# Reshaping a Nanobody Against an SRP54 Helical Bundle

A leucine flanked by charged residues lay at the heart of the site, offering a nonpolar foothold on a helical surface rich in glutamate and arginine. It belonged to the target, a signal recognition particle SRP54 helical bundle domain-containing protein from unclassified Bacillota. The binder was a nanobody of 126 residues.

Target sequence: MGLFEDMERLKLRFLTAFEGLARRGVISEDDLTEIIDLVDRLDELSEEEIREKLGRFIPGDTDAHPA

Starting nanobody: QVQLVESGGGLVQAGGSLRLSCAASGNIFGLSIIGWYRQTPGSQRELVATIYSYRRKFAGNTNYVDSVKGRFTISGDNAKNTVYLQMSSLKPEDTAVYYCNLDSVDQDTGEEYDYWGQGTQVTVSS

Co-folded model of the target and the binder:
């Protein structure tokens, strides 16, 4: 099993958790689409960009007003 | 159930092109990754290219193993529920049986499903 395959399977498993959140209404379908795109491009993004773009989906990192 | 049927393999001269097709039947729900693998005798299967599918739509999110970048292109046709692998600038080392794979997670149960086609032979002569 090569590194490329391992990475692609890990991406799917990681994204499955976010799909579950979208099904339960915790995040929107648009949010999920954005997350899929971000995960697929992780090697093109800086750590700061990743934190900025994914931070709103992780408790304690969001800029949105918590309610 | 999902069934995958590959086609488009054959014999081609080095430098030539082929397009493989993977027709999917059945219900594909949720997030899936569709991949083309290849295998030569005595070796393990190698993932070559992937495309994501969400809600029966093939996204533009594609990835390739380094050895085929710039030569192979994976794409999907939502209307035909079919994934293609366009192979160009073929080399003898691309000779293999090519398999279509769908890796999916059932949204209701969380179970993971792994579906494979029967494979199609690609032979590249020097």
């Amino acid at each position: 099993m090569g590194l490329f395959e391992d990475m692609e399977r890990l991406k799917l498993r990681f994204l499955t958790a976010f799909e579950g959140l979208a099904r339960r209404g915790v995040i929107s379908e648009d949010d999920l689409t954005e997350i899929i795109d971000l995960v697929d491009r992780l090697d093109e993004l800086s750590e700061e960009e990743i934190r900025e773009k994914l931070g709103r989906f992780i408790p304690g990192d969001t800029d949105a007003h918590p309610a | 159930q999902v069934q995958l049927v590959e086609s488009g393999g054959g014999l081609v001269q080095a430098g030539g092109s082929l397009r493989l097709s993977c027709a999917a039947s059945g219900n594909i729900f949720g997030l899936s990754i569709i991949g083309w693998y290849r295998q030569t005798p005595g070796s393990q299967r190698e993932l070559v290219a992937t495309i994501y599918s969400y809600r029966r739509k093939f996204a533009g999110n594609t990835n390739y193993v380094d050895s085929v970048k710039g030569r192979f292109t994976i794409s999907g046709d939502n209307a035909k529920n079919t994934v293609y692998l366009q192979m160009s600038s073929l080399k003898p080392e691309d000779t293999a049986v090519y398999y279509c794979n769908l890796d999916s997670v059932d949204q209701d149960t969380g179970e993971e499903y792994d579906y494979w086609g029967q494979g199609t032979q690609v032979t590249v002569s020097s």

All structures and effects on binding were computed, and none was tested by experiment. Residues are numbered sequentially along each chain, without an antibody scheme. Each variant was made from the current lead, initially the starting nanobody.

## 1. Tyrosine 54 to isoleucine

It would seem that changing tyrosine 54 to isoleucine left predicted affinity about where it was. In the binder's CDR2 loop, the tyrosine had rested against target Glu19 and Leu32 and hydrogen-bonded to Glu29. Isoleucine met target Ile36 instead, while new contacts appeared nearby, including a salt bridge from binder Arg55 to target Glu19. Gains and losses may have balanced, and the starting design remained the lead.

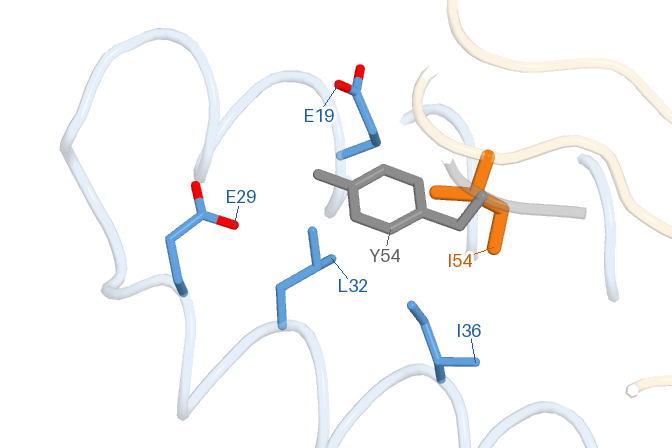
Tyrosine 54 to isoleucine, with the old side chain in gray, the new one in orange, and target Glu19, Glu29, Leu32 and Ile36 in blue. Throughout, dashed lines are the polar contacts of just the one model drawn; the text goes by what most predictions agree on, which may be fewer bonds.

## 2. Isoleucine 33 to alanine

Predicted binding with isoleucine 33 changed to alanine held. This CDR1 isoleucine had leaned on the target's central leucine, Leu12. The alanine could not be placed reliably, so the contacts did not explain the tolerance. Isoleucine stayed.

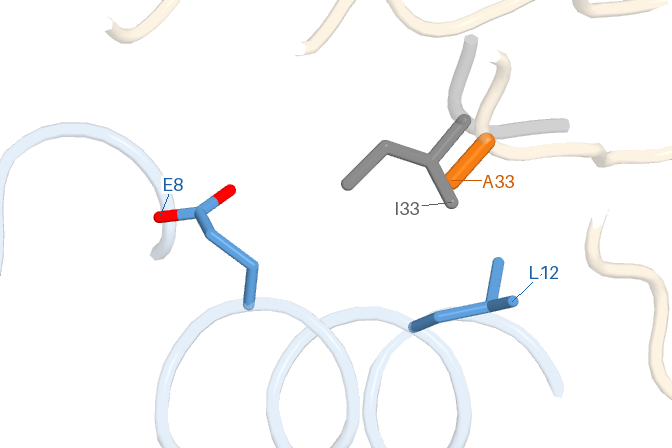
Isoleucine 33 to alanine, beside target Glu8 and Leu12.

## 3. Tyrosine 52 to phenylalanine

With tyrosine 52 changed to phenylalanine, the nanobody likely ranked above the current lead in predicted binding. The CDR2 ring kept its contact with target Leu15 and added Lys11. Without its hydroxyl, it may have better suited a surface formed by a leucine and the hydrocarbon stem of a lysine. This variant became the lead.

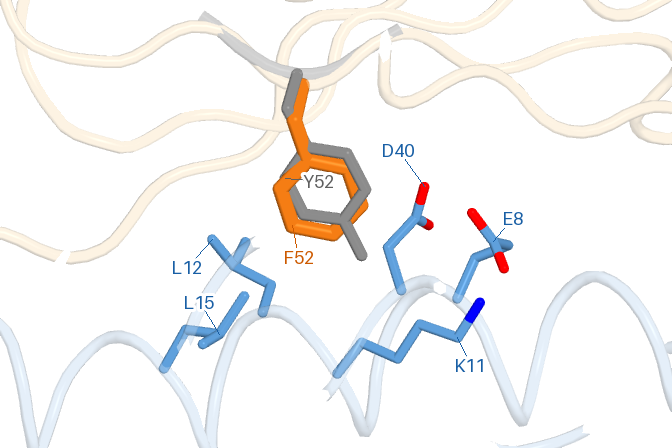
Tyrosine 52 to phenylalanine, among target residues including Lys11, Leu12 and Leu15.

## 4. Arginine 55 to histidine and glutamine 107 to serine

The modeled complex suggested that changing arginine 55 to histidine and glutamine 107 to serine did not appreciably alter binding. In CDR2, a salt bridge to target Glu29 dwindled to a glancing contact. In CDR3, where glutamine had lain against target Glu19 and Arg23, serine hydrogen-bonded to both and touched Thr16. One change may have offset the other, or neither mattered much. Neither was kept.

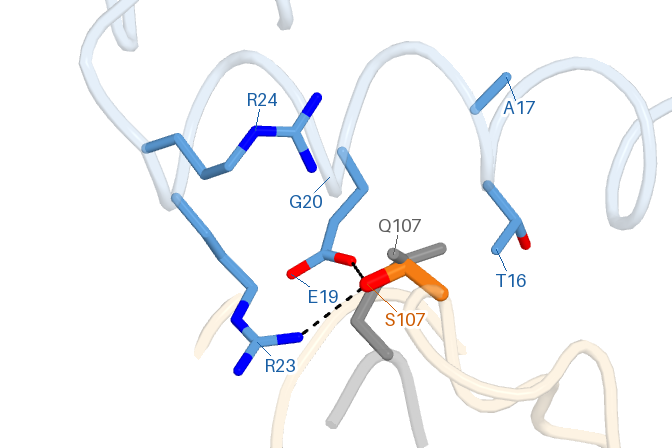
Glutamine 107 to serine, near target Thr16, Glu19 and Arg23.

## 5. Leucine 31 to valine

Once leucine 31 was changed to valine, the nanobody became a tighter binder in the prediction. Although smaller, the CDR1 valine retained target Leu12 and Leu15 and also reached Thr16 and Glu19. Binder Phe52 gained contact with target Leu12, binder Arg55 paired with target Glu19, and binder Gln107 hydrogen-bonded to target Arg23, while binder Asn61 lost its hydrogen bond to target Asp37. The shorter side chain plausibly let the loops settle more snugly on the helix. Valine was carried forward.

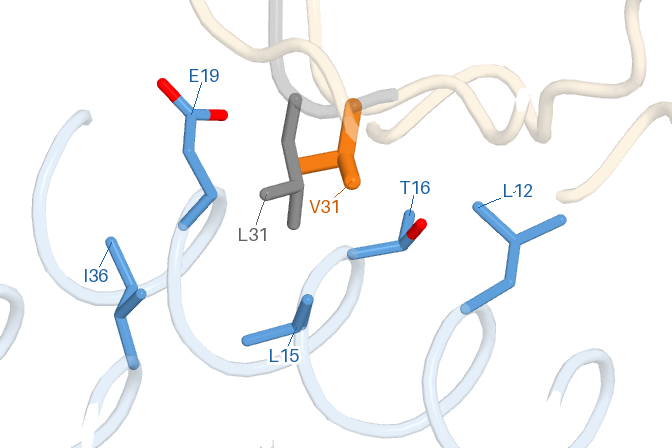
Leucine 31 to valine, facing target Leu12, Leu15, Thr16 and Glu19.

## 6. Changes at positions 29, 30, 103 and 107

Carrying phenylalanine 29 to glycine, glycine 30 to arginine, aspartate 103 to leucine and glutamine 107 to glutamate, the modeled complex appeared more stable than that of the current lead. In CDR1, position 29 had no lasting contact before or after, but the new Arg30 formed a salt bridge with target Glu19. In CDR3, Leu103 replaced a salt bridge to target Arg9 with packing and stayed against Leu12. Binder Glu107 exchanged hydrogen bonds for salt bridges to target Arg23 and Arg24, and binder Val105 lost touch with target Thr16.

Each new charge also had a like-charged neighbor, target Arg23 for Arg30 and target Glu19 for Glu107. The attractions may have outweighed these repulsions, but no single change could be credited. All four entered the lead.

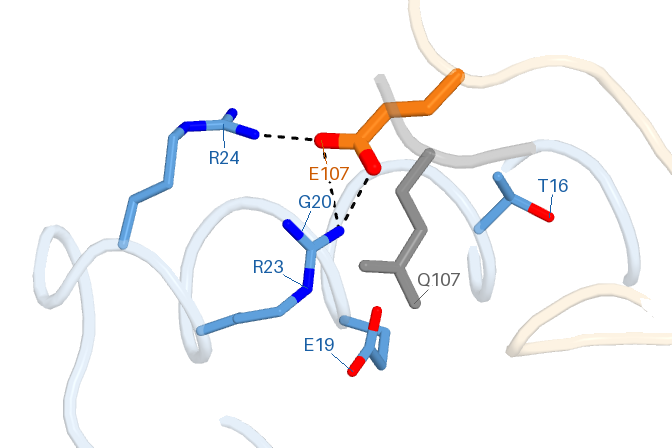
Glutamine 107 to glutamate, near target Glu19, Arg23 and Arg24.

## 7. Isoleucine 33 to leucine and serine 104 to lysine

Changing isoleucine 33 to leucine and serine 104 to lysine seemed to leave predicted affinity higher. Leucine sat against target Glu8 and Leu12, as isoleucine had in the current lead, and CDR3 position 104 only grazed Leu12 in either form. The contacts did not account for the gain. Both changes were kept.

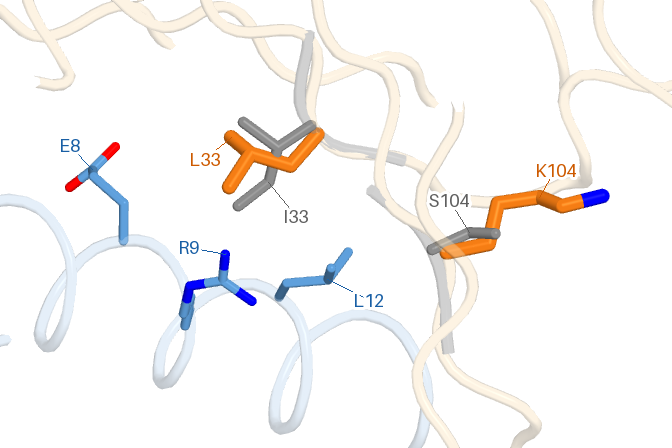
Isoleucine 33 to leucine and serine 104 to lysine, with target Glu8, Arg9 and Leu12.

## 8. Changes at positions 103, 105, 110 and 112

With leucine 103 changed to arginine, valine 105 to alanine, glycine 110 to arginine and glutamate 112 to proline, computed binding held. Binder Arg103 preserved the packing but brought a positive charge near target Arg9, and binder Ala105 withdrew from target Leu12 and Arg13. The backbone hydrogen bond from position 110 to target Arg13 vanished, as did the salt bridges from position 112 to target Arg9 and Arg13. Why these CDR3 losses cost so little was unclear. The lead was unchanged.

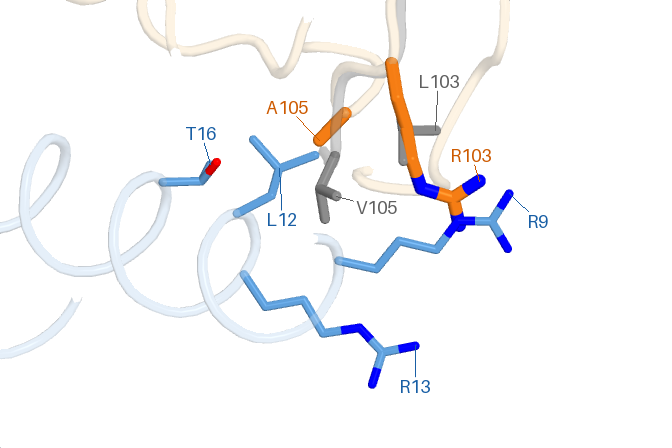
Leucine 103 to arginine and valine 105 to alanine, with target Arg9, Leu12, Arg13 and Thr16.

## 9. Serine 32 to alanine

With serine 32 changed to alanine, the nanobody likely stood alongside the current lead in predicted binding. Both side chains merely brushed target Leu12, suggesting that this CDR1 hydroxyl contributed little. Serine was retained.

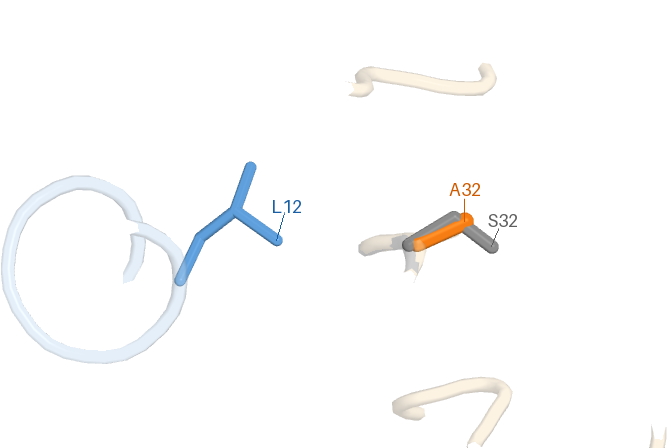
Serine 32 to alanine, next to target Leu12.

## 10. Arginine 55 to asparagine

The modeled complex suggested that changing arginine 55 to asparagine made little difference to binding. Arginine had formed salt bridges with target Glu19 and Glu29, whereas asparagine found no consistent partner. Ion pairs often do little more than repay the cost of shedding water, which could also explain the earlier tolerance of histidine here. The lead kept arginine.

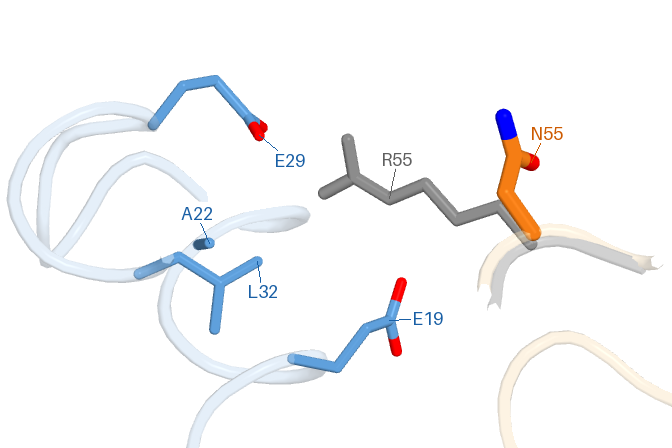
Arginine 55 to asparagine, with target Glu19, Ala22, Glu29 and Leu32.

## 11. Threonine 50 to tyrosine

Once threonine 50 was changed to tyrosine, the nanobody was predicted to be a far weaker binder. Either CDR2 residue touched and hydrogen-bonded to target Glu8, and the losses arose in the framework: binder Tyr37 parted from target Glu5, and binder Val65 from target Phe4. The bulky ring probably wedged this end of the interface apart, and added packing between binder Arg55 and target Glu19 did not compensate. The variant was discarded.

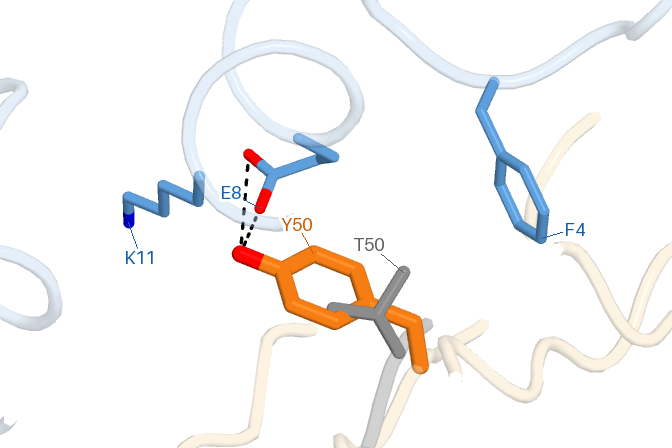
Threonine 50 to tyrosine, beside target Phe4, Glu8 and Lys11.

## 12. Tyrosine 54 to isoleucine

Carrying tyrosine 54 to isoleucine, the modeled complex appeared more stable than that of the current lead. By this stage the tyrosine touched only target Ile36. Isoleucine kept that contact and added target Leu15, a natural partner for an aliphatic side chain. Binder Asn63 also gained packing and a hydrogen bond with target Glu8, and binder Arg55 settled against target Glu19.

The same change had been neutral in the starting design, where it sacrificed a hydrogen bond to target Glu29. Here it presumably had less to lose, and it joined the lead.

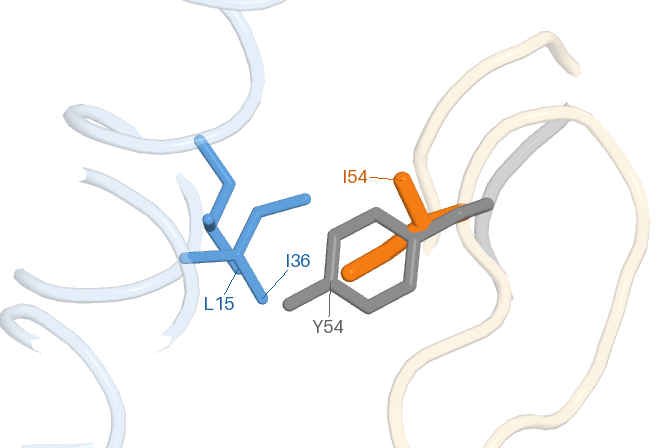
Tyrosine 54 to isoleucine, with target Leu15 and Ile36.

## 13. Lysine 57 to arginine

It would seem that changing lysine 57 to arginine left expected affinity where it was. Neither residue steadily engaged the target from this CDR2 position, and the charge was conserved. Lysine remained.

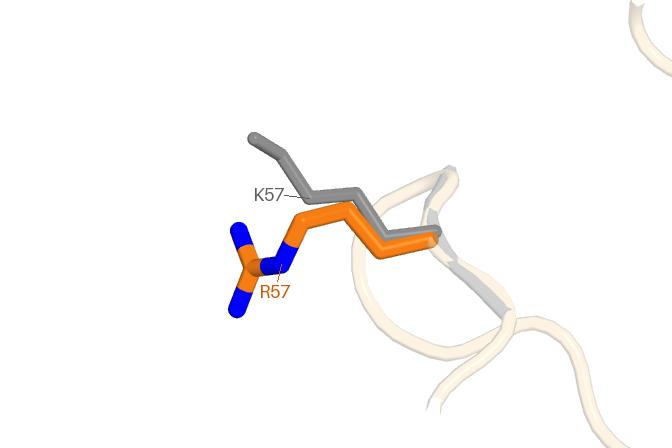
Lysine 57 to arginine, with no target residue near enough to be drawn.

## 14. Changes at positions 31, 52, 105 and 112

With valine 31 changed to isoleucine, phenylalanine 52 to leucine, valine 105 to phenylalanine and glutamate 112 to aspartate, predicted binding worsened. Binder Ile31 kept the same partners, and Phe105 added target Thr16. However, binder Leu52 lost target Lys11 and Leu12, the shorter Asp112 no longer reached target Arg9, and binder Ile54 slipped off target Leu15. Binder Tyr37 and Asp114 took up polar contacts with target Arg9. Thinner packing over the target's leucines was a plausible cause, although no change was isolated. None was adopted.

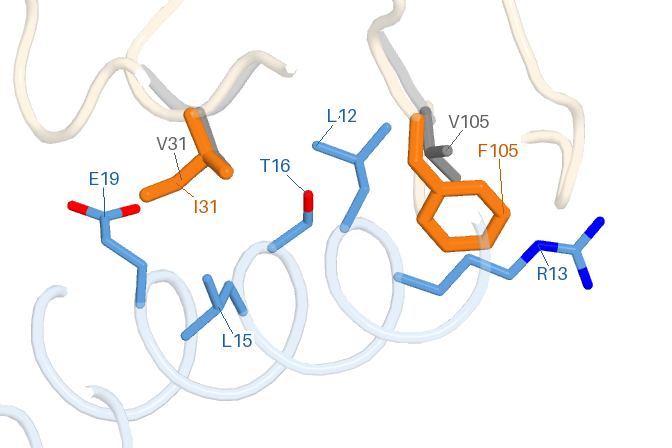
Valine 31 to isoleucine and valine 105 to phenylalanine, with target Leu12, Arg13, Leu15, Thr16 and Glu19.

## 15. Leucine 103 to alanine

With leucine 103 changed to alanine, the nanobody likely ranked level with the current lead in computed binding. Alanine scarcely reached target Arg9 and Leu12, against which leucine had rested. Binder Tyr37 and Asp114 gained a hydrogen bond and a salt bridge, respectively, to target Arg9, perhaps making up the difference, while binder Val105 shifted from target Arg13 to Thr16. Leucine stayed.

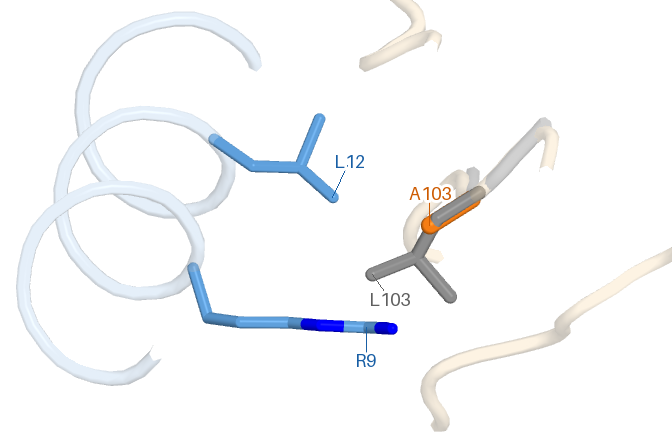
Leucine 103 to alanine, beside target Arg9 and Leu12.

## 16. Serine 32 to proline and leucine 33 to isoleucine

The modeled complex suggested that changing serine 32 to proline and leucine 33 to isoleucine loosened binding. Both positions kept their contacts, but binder Asn63 lost its hydrogen bond to target Glu8. Proline may have constrained CDR1 unfavorably, or isoleucine may have undone the gain of variant 7. The two possibilities could not be separated, and the pair was set aside.

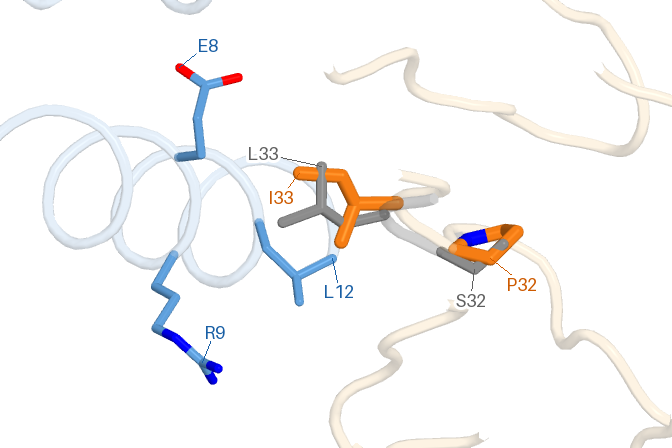
Leucine 33 to isoleucine and serine 32 to proline, with target Glu8, Arg9 and Leu12.

## 17. Threonine 50 to glutamate

Once threonine 50 was changed to glutamate, the nanobody became a weaker binder in the prediction. A hydrogen bond to target Glu8 gave way to a close approach of negative charges. Binder Asn63 also lost its hydrogen bond to that residue, and binder Tyr37 again parted from target Glu5. Repulsion probably contributed, and the loss shared with the tyrosine variant suggested limited room as well. Threonine was retained.

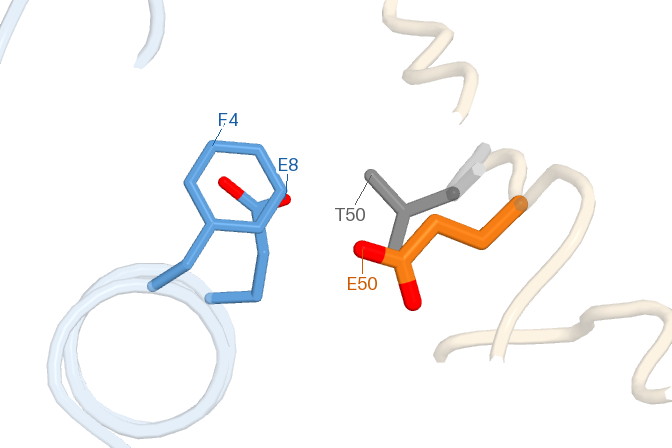
Threonine 50 to glutamate, beside target Phe4 and Glu8.

## The resulting design

Variant 12 was the best overall, ranking far above the starting nanobody in predicted binding, with a confidently modeled interface. It differed from the start by Gly29, Arg30, Val31 and Leu33 in CDR1, Phe52 and Ile54 in CDR2, and Leu103, Lys104 and Glu107 in CDR3.

Final sequence: QVQLVESGGGLVQAGGSLRLSCAASGNIGRVSLIGWYRQTPGSQRELVATIFSIRRKFAGNTNYVDSVKGRFTISGDNAKNTVYLQMSSLKPEDTAVYYCNLLKVDEDTGEEYDYWGQGTQVTVSS

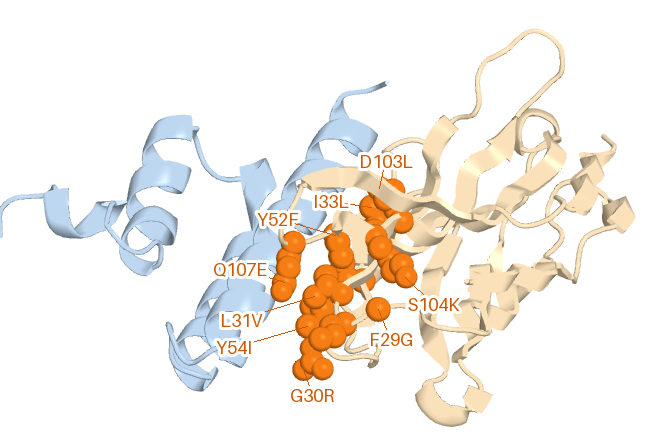
The whole final complex, with the target in pale blue, the binder in pale orange and side chains that differ from the start as orange spheres.

## What this target wants from a binder

The predictions favored closely fitted nonpolar side chains over target Leu12, Leu15 and Ile36. Binder Val31, Phe52 and Ile54 each had the support of a single change, the last only after its surroundings had shifted. Binder Leu33, and the charged Arg30 and Glu107 facing target Glu19, Arg23 and Arg24, were favored only as members of groups.

Opposite target Glu8, the predictions favored the small, neutral, hydrogen-bonding threonine at binder position 50, with framework Tyr37, Leu47, Asn63 and Val65 seated along target Phe4, Glu5 and Glu8. Binder positions 55, 57 and 103 tolerated the replacements tried, and a visible salt bridge was no guarantee of a predicted benefit.

The clearest things to avoid were bulk or negative charge at binder position 50. With less certainty, since they came with other changes, the predictions also argued against proline at binder position 32 and against giving up the aromatic ring at position 52.